# Varying a minibinder against the thioesterase YigI

The target is the medium/long-chain acyl-CoA thioesterase YigI from Burkholderiales: MANTPVSHAEPLDDAVAAKIRASFDKQGVMMHWDAQISHLADGHCEISLPFSDKVNQQHGYFHGGVIGAIADSAGGYAGYTRISPDQELVTAEYKLNILAPGKGDTLVGRGQVVKAGRTLIVATAELFVIDGGKWTLCAMMQQTLFVLAANPSASASPTSR

The starting design is an 82-residue minibinder: MHLKLGYVGVVGGDDEAMDRLVKAIKEDLKPASEEELEELKEEIEEIISLFDKRDPEFFAATIRFLSKLLAAVEELIEEIRS

In silico complex, binder last:
Amino acid sequence: MANTPVSHAEPLDDAVAAKIRASFDKQGVMMHWDAQISHLADGHCEISLPFSDKVNQQHGYFHGGVIGAIADSAGGYAGYTRISPDQELVTAEYKLNILAPGKGDTLVGRGQVVKAGRTLIVATAELFVIDGGKWTLCAMMQQTLFVLAANPSASASPTSR
Amino acid sequence: MHLKLGYVGVVGGDDEAMDRLVKAIKEDLKPASEEELEELKEEIEEIISLFDKRDPEFFAATIRFLSKLLAAVEELIEEIRS
């Protein structure tokens, strides 16, 4: 476990967690990359991605687009823990800063809500590469998310019959 | 949520790109009531204040975007009141 303060976040509702994991599992690219949600809690989402030729760039590092995708998903799903199950989020904007080479055997994205309002959520994601057990911060994302009102219930489950 | 990232501009401090993004958001906000816009204005102000106190240089791009969005929300409120 990282040397962080003990979380005081409320346990995440099982239904919310299941919805987030189901949403992640529908991302074909994440499944093809063997990416996994490795931690999910109120205001937090961690995604782990093993290195492979599916995610590399020409010098054997994690591709910058892959780093961006993991960052966006980790921050976005952290935000998703703070909205109602029938609401949605859209990303309004983000900034990705590459801080070090993405060289390692695993990429880990740690998303965290910084502020959640009724309409706006600001989240960050820290991207670490792990190389021989050593963690290096290689990228950081800041993102602004809009909360979309619950609408439409047109996608209500057919099984509700 | 993640499947919709294609709508979103990445701005990184480019004022023209931020202006185009804010203009698109302003159009999406036009149906909002004055009360909804006032609540959004207050949310934006609170977030800007939070980041000014923490690490304004690190959050500079987010603060810049939110300041432009705040101005657009204020314009919409004035349009309703006029």

The site lies mainly on the target's β-strands. It includes hydrophobic target residues (V114, L120, V122, M140, F146), polar ones (E93, K95, K115, Q142, T144) and the target's G117–R118–T119 loop. Binder helices 2 and 3 supply most of the contacts.

All structures and binding outcomes here come from computation, and none has been measured. Each round mutates the incumbent, meaning the best design so far, and is judged against it. Residues belong to the binder unless marked as the target's.

## Round 1: A61H

A61, on helix 3, rests against target K95. Histidine here is predicted to bind much more tightly, and this variant becomes the incumbent.

H61 keeps that contact and adds a hydrogen bond to target E93. The binder also shifts, bringing L21 against target E93 and giving T62 a backbone hydrogen bond with target Q142. The gain probably comes from a polar side chain reaching a carboxylate that alanine cannot engage, helped by the new seating.

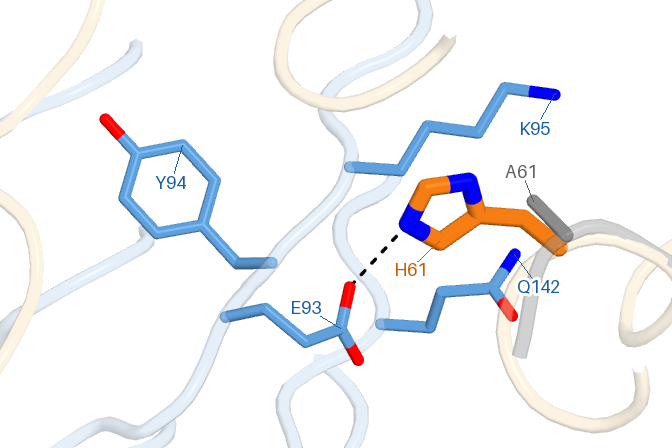
A61H near target E93, K95 and Q142, with the old side chain gray, the new one orange and target residues blue. These views use one predicted model apiece and draw its polar contacts as dashes; the text goes by what most predictions agree on, which may be fewer bonds.

## Round 2: L66A

L66, on helix 3, grazes target L120 and T144. Trimming it is predicted to be neutral, so the incumbent stays. A66 has no lasting target contact, which suggests that the leucine adds little to the interface.

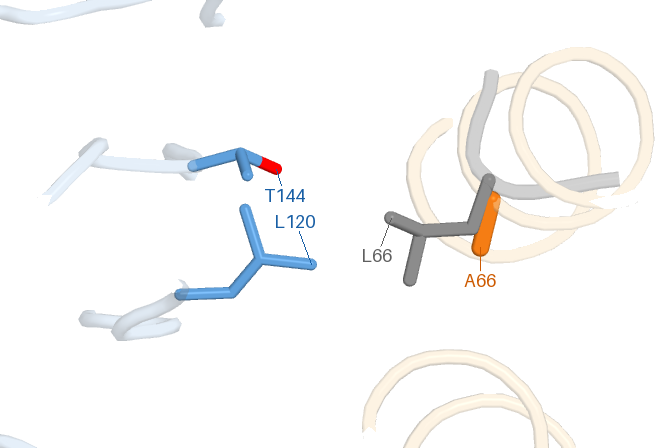
L66A beside target L120 and T144.

## Round 3: E39A

E39, on helix 2, forms a salt bridge with target R118. The alanine variant scores level with the incumbent and is not kept. The bridge disappears, as does the contact of F59 with target T124. Ion pairs near solvent often gain little over hydration, which may explain the tolerance.

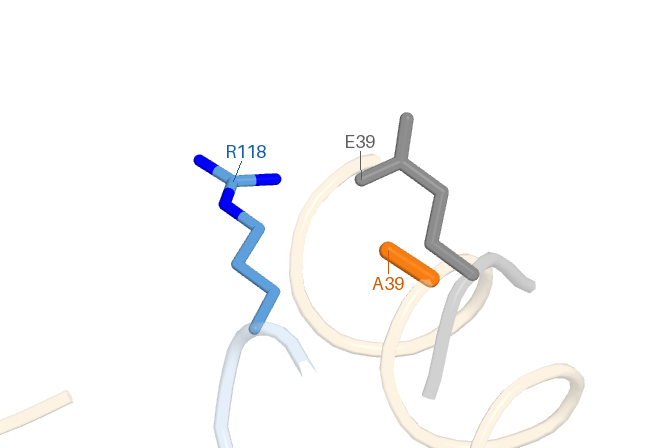
E39A beside target R118.

## Round 4: V11L/G12L/R54W

In the binder's N-terminal loop, V11 lies against target Y94 and G12 has no stable partner. R54, on helix 2, brushes target V114. The combination is predicted to bind more weakly and is dropped.

W54 meets target P5 and V114, but neither leucine holds a contact. F59 leaves target T124, and T62 loses its backbone hydrogen bond with target Q142. The added bulk may disturb the fit, though no single mutation can be blamed.

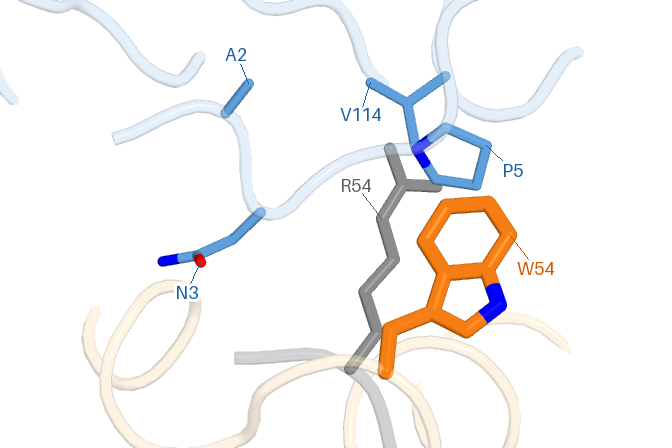
R54W with target P5 and V114.

## Round 5: E43D/F58L/L69F

E43, on helix 2, hydrogen-bonds to the backbone of target R118, T119 and L120. On helix 3, F58 contacts target M140 and Q142, while L69 skims target F146. This variant is predicted to bind much worse and is discarded.

L58 keeps its contacts, and F69 settles against target L120 and F146. D43 still bonds to the loop but misses target L120. L40 also parts from target T119, and T62 loses its backbone bond with target Q142. Aspartate's shorter reach is a plausible cause, but it is not tested alone.

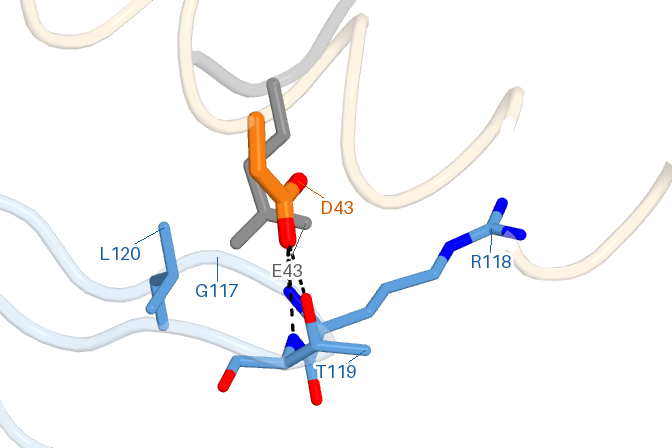
E43D at target G117, R118, T119 and L120.

## Round 6: L5I/V8Y/L69V

Loop residues L5 and V8 have no persistent target contact, and L69 only just reaches target F146. Together the mutations are predicted to weaken binding, and the incumbent stands. None of the new side chains engages the target steadily. With only a marginal touch lost, the contacts do not explain the decline.

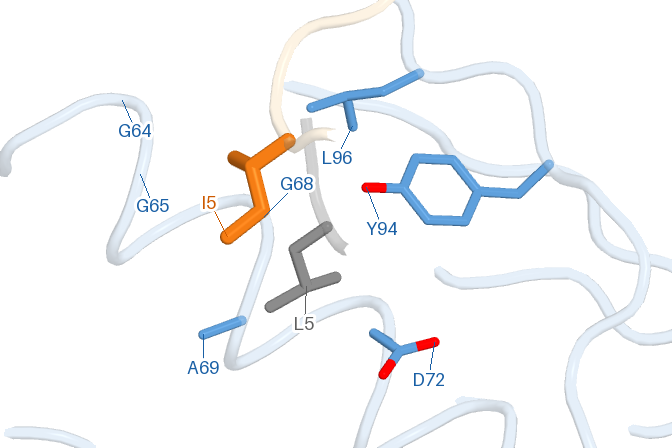
L5I with target residues including D72, Y94 and L96.

## Round 7: F65L

F65, on helix 3, lies across target E93 and T144. Leucine is predicted to be strongly deleterious and is rejected.

L65 retains target E93 but loses target T144. The binder moves, and the backbone bond between T62 and target Q142 goes. Hydrophobicity alone seems insufficient here: a broad, flat ring probably spans neighboring strands in a way that a smaller, branched side chain cannot.

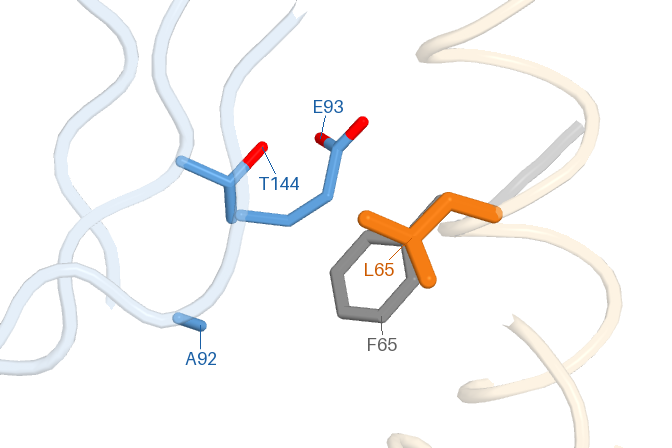
F65L with target A92, E93 and T144.

## Round 8: E39D/F51L/R54I

All three positions are on helix 2. E39 pairs with target R118, F51 presses against target V114 and V122, and R54 brushes target V114. The variant is predicted to bind much more tightly and becomes the incumbent, with H61 retained.

D39 preserves the salt bridge, L51 and I54 touch the target only lightly, and I44 now meets target L120. Smaller side chains may let the helix settle better against the sheet. The contacts explain so large a gain only partly, and the credit belongs to the set.

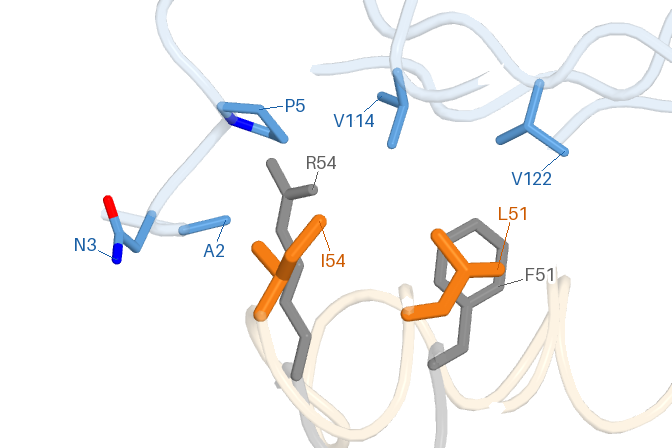
F51L/R54I near target V114 and V122.

## Round 9: V11Y

V11 sits against target Y94. Tyrosine is predicted to leave binding essentially unchanged and is not adopted. Y11 finds no steady partner, so this side-chain contact appears dispensable.

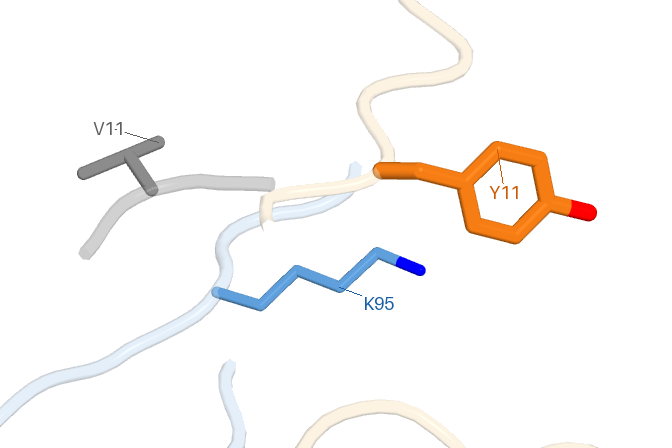
V11Y near target K95, with the old binder overlaid on the new pose.

## Round 10: L50F/F59N/F65N

L50, on helix 2, leans on target K115. On helix 3, F59 covers target V114, T124 and Q142, and F65 covers target E93 and T144. The variant scores far below the incumbent and is dropped.

F50 adds a contact with target V114, but N59 makes only a hydrogen bond to target Q142, and N65 hardly reaches target E93. L21, F58 and T62 lose interactions too. Exchanging two rings for small amides likely strips away buried surface, consistent with the sensitivity of position 65 in round 7.

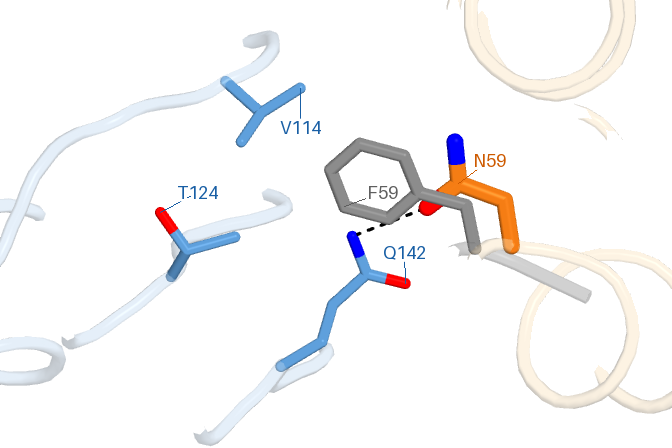
F59N with target V114, T124 and Q142.

## Round 11: L3Q/E43K/E46D

Loop residue L3 grazes target T119 and L148. On helix 2, E43 grips the backbone of target R118 through L120, and E46 lightly touches target K115. The combination is predicted to bind far more weakly and is rejected.

Q3 skims target V90, and D46 has no stable contact. K43 loses the backbone hydrogen bonds and sits near the like-charged target K115, while the binder shifts and I44 leaves target L120. The charge reversal is the likeliest culprit, since a carboxylate can accept hydrogen bonds from backbone NH groups and lysine's ammonium cannot.

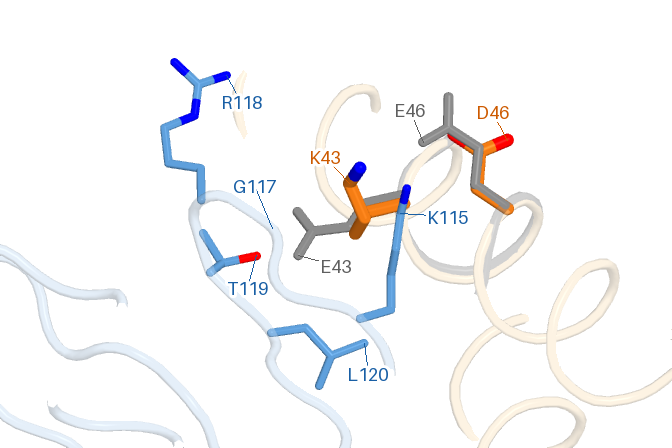
E43K/E46D with target K115 and G117 through L120.

## Round 12: F58L

F58 rests on target M140 and Q142, with a backbone hydrogen bond to the latter. Leucine is predicted to be neutral, and the incumbent stays.

L58 touches both residues in a shifted pose, although positions 58 and 62 lose their hydrogen bonds with target Q142 and I44 leaves target L120. An aliphatic side chain seems adequate here, making F58L an unlikely sole cause of the decline in round 5.

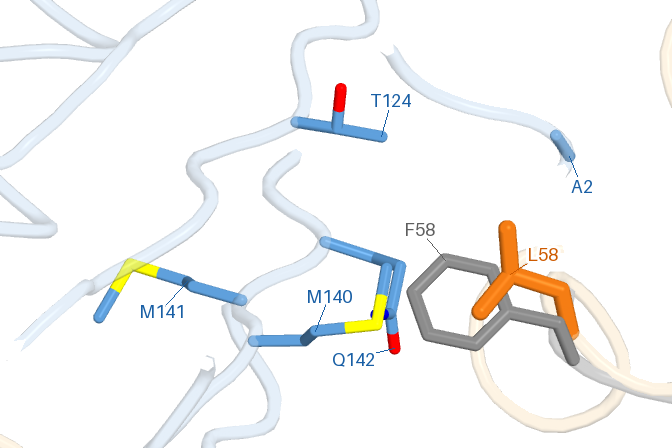
F58L beside target M140 and Q142.

## Round 13: V11E/G12I/F59Y

V11 contacts target Y94, G12 skims target Y94 and K95, and F59 covers target V114, T124 and Q142. The variant scores about even with the incumbent and is set aside. E11 and I12 make no lasting contacts, while Y59 keeps the same partners, presumably because it preserves the ring.

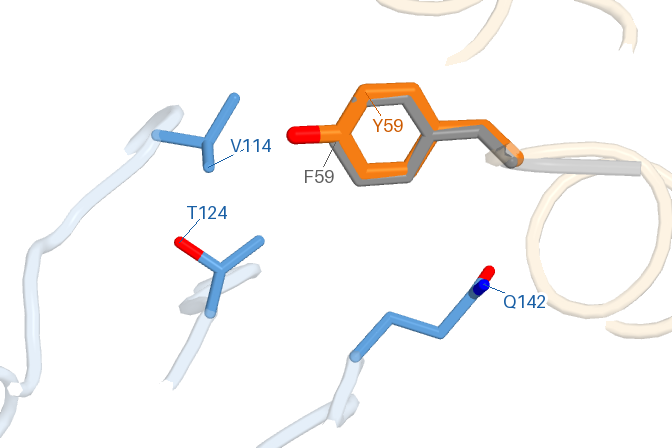
F59Y with target V114, T124 and Q142.

## Round 14: G9M/T62L/F65A

Loop residue G9 brushes target T91 through E93. T62, on helix 3, touches target V122 and hydrogen-bonds to target Q142, while F65 spans target E93 and T144. These mutations are predicted to weaken binding greatly and are not kept.

M9 reaches target Y94. L62 keeps target V122 but loses the hydrogen bonds, A65 has no steady contact, and I44 leaves target L120. Given round 7, removing the F65 ring could account for the decline, so the cost of T62L is uncertain.

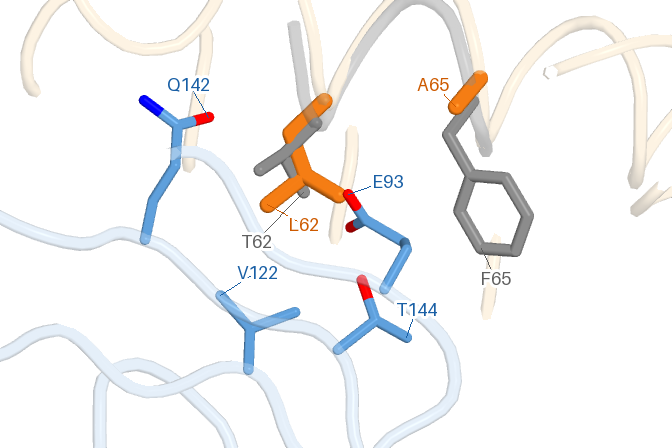
T62L/F65A with target E93, V122, Q142 and T144.

## Round 15: I54Q

I54 makes glancing contact with target V114. Glutamine is predicted to bind about equally well, and isoleucine stays. Q54 touches the same residue just as lightly, suggesting that this position need not be hydrophobic.

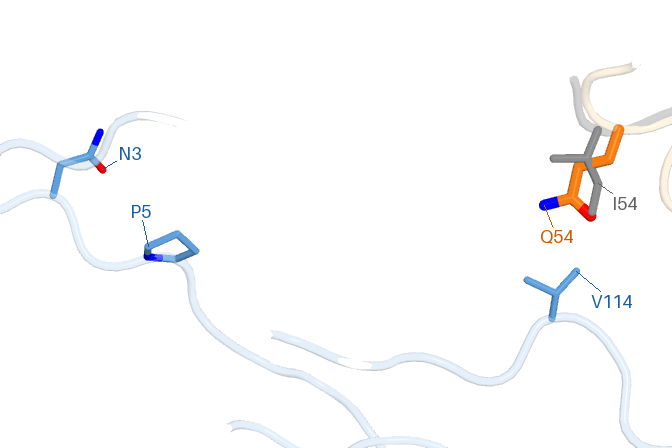
I54Q near target N3, P5 and V114.

## Round 16: K4W

K4, in the N-terminal loop, has no stable target partner. Tryptophan is predicted to be neutral and is not adopted. W4 finds no partner either, so its large ring probably buries nothing useful.

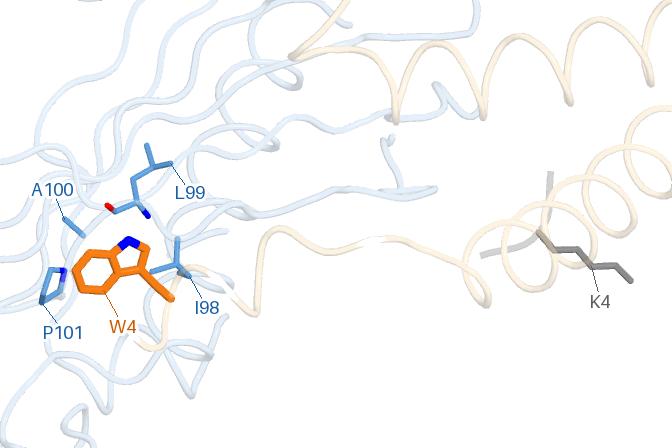
K4W near target I98 through P101, with the old binder overlaid on the new pose.

## Round 17: F59Y

F59 lies over target V114, T124 and Q142. On its own, tyrosine scores on a par with the incumbent, which stays. Y59 keeps target V114 and T124 but loses target Q142, and I44 parts from target L120. As in round 13, the extra hydroxyl appears tolerated without benefit.

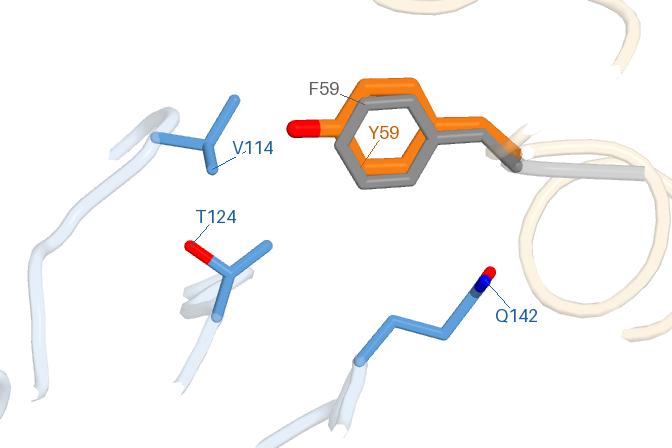
F59Y beside target V114, T124 and Q142.

## Round 18: V11F

V11 rests against target Y94. Phenylalanine is predicted to make little difference and is not carried forward. F11 preserves the contact that Y11 loses in round 9, yet the two fare alike, again suggesting that it matters little.

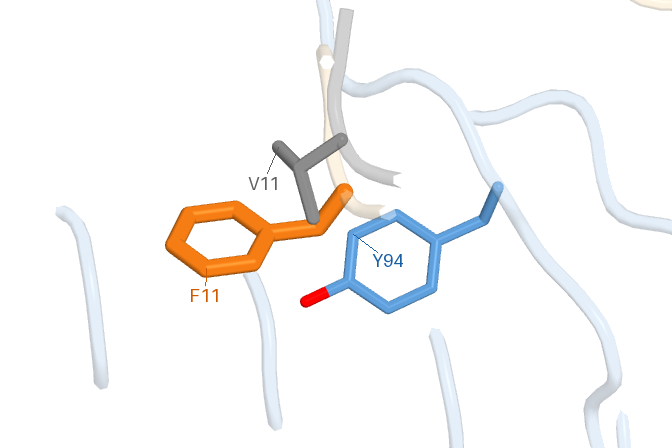
V11F beside target Y94.

## The final design and what YigI wants

The best design is the round 8 variant, which carries E39D/F51L/R54I/A61H and is predicted to bind much more tightly than the start. Its interface is modelled with confidence.

Final sequence: MHLKLGYVGVVGGDDEAMDRLVKAIKEDLKPASEEELEDLKEEIEEIISLLDKIDPEFFAHTIRFLSKLLAAVEELIEEIRS

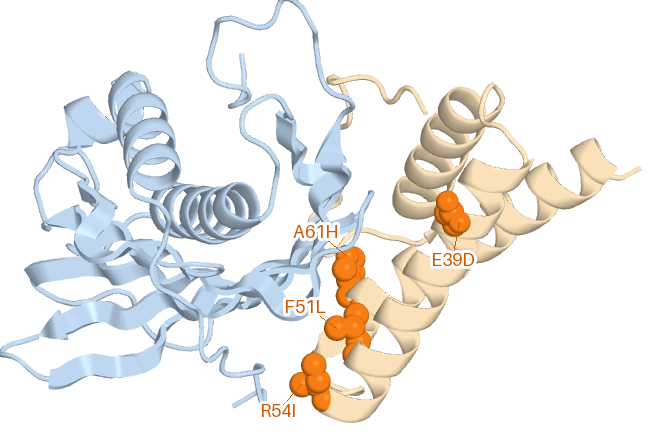
The final complex, with the target pale blue, the binder pale orange and side chains that differ from the start as orange spheres.

On helix 3, the predictions favor histidine at 61, hydrogen-bonding to target E93, and phenylalanine at 65, spanning target E93 and T144. Single mutations support both choices. Position 59 accepts phenylalanine or tyrosine, and 58 accepts phenylalanine or leucine. Threonine at 62 suits target Q142, though its hydrogen bonds can be lost without a predicted penalty.

On helix 2, the predictions favor glutamate at 43, reaching the backbone of target R118 through L120, and the D39/L51/I54 set, alongside hydrophobic contacts from L40, I44 and I47 to target L120. Both preferences rest on combined mutations. Single changes at 4, 11, 54 and 66 make little predicted difference, as does removing the salt bridge at 39. What the predictions most disfavor are variants that remove the ring at 65, or that shorten the acid at 43 or reverse its charge.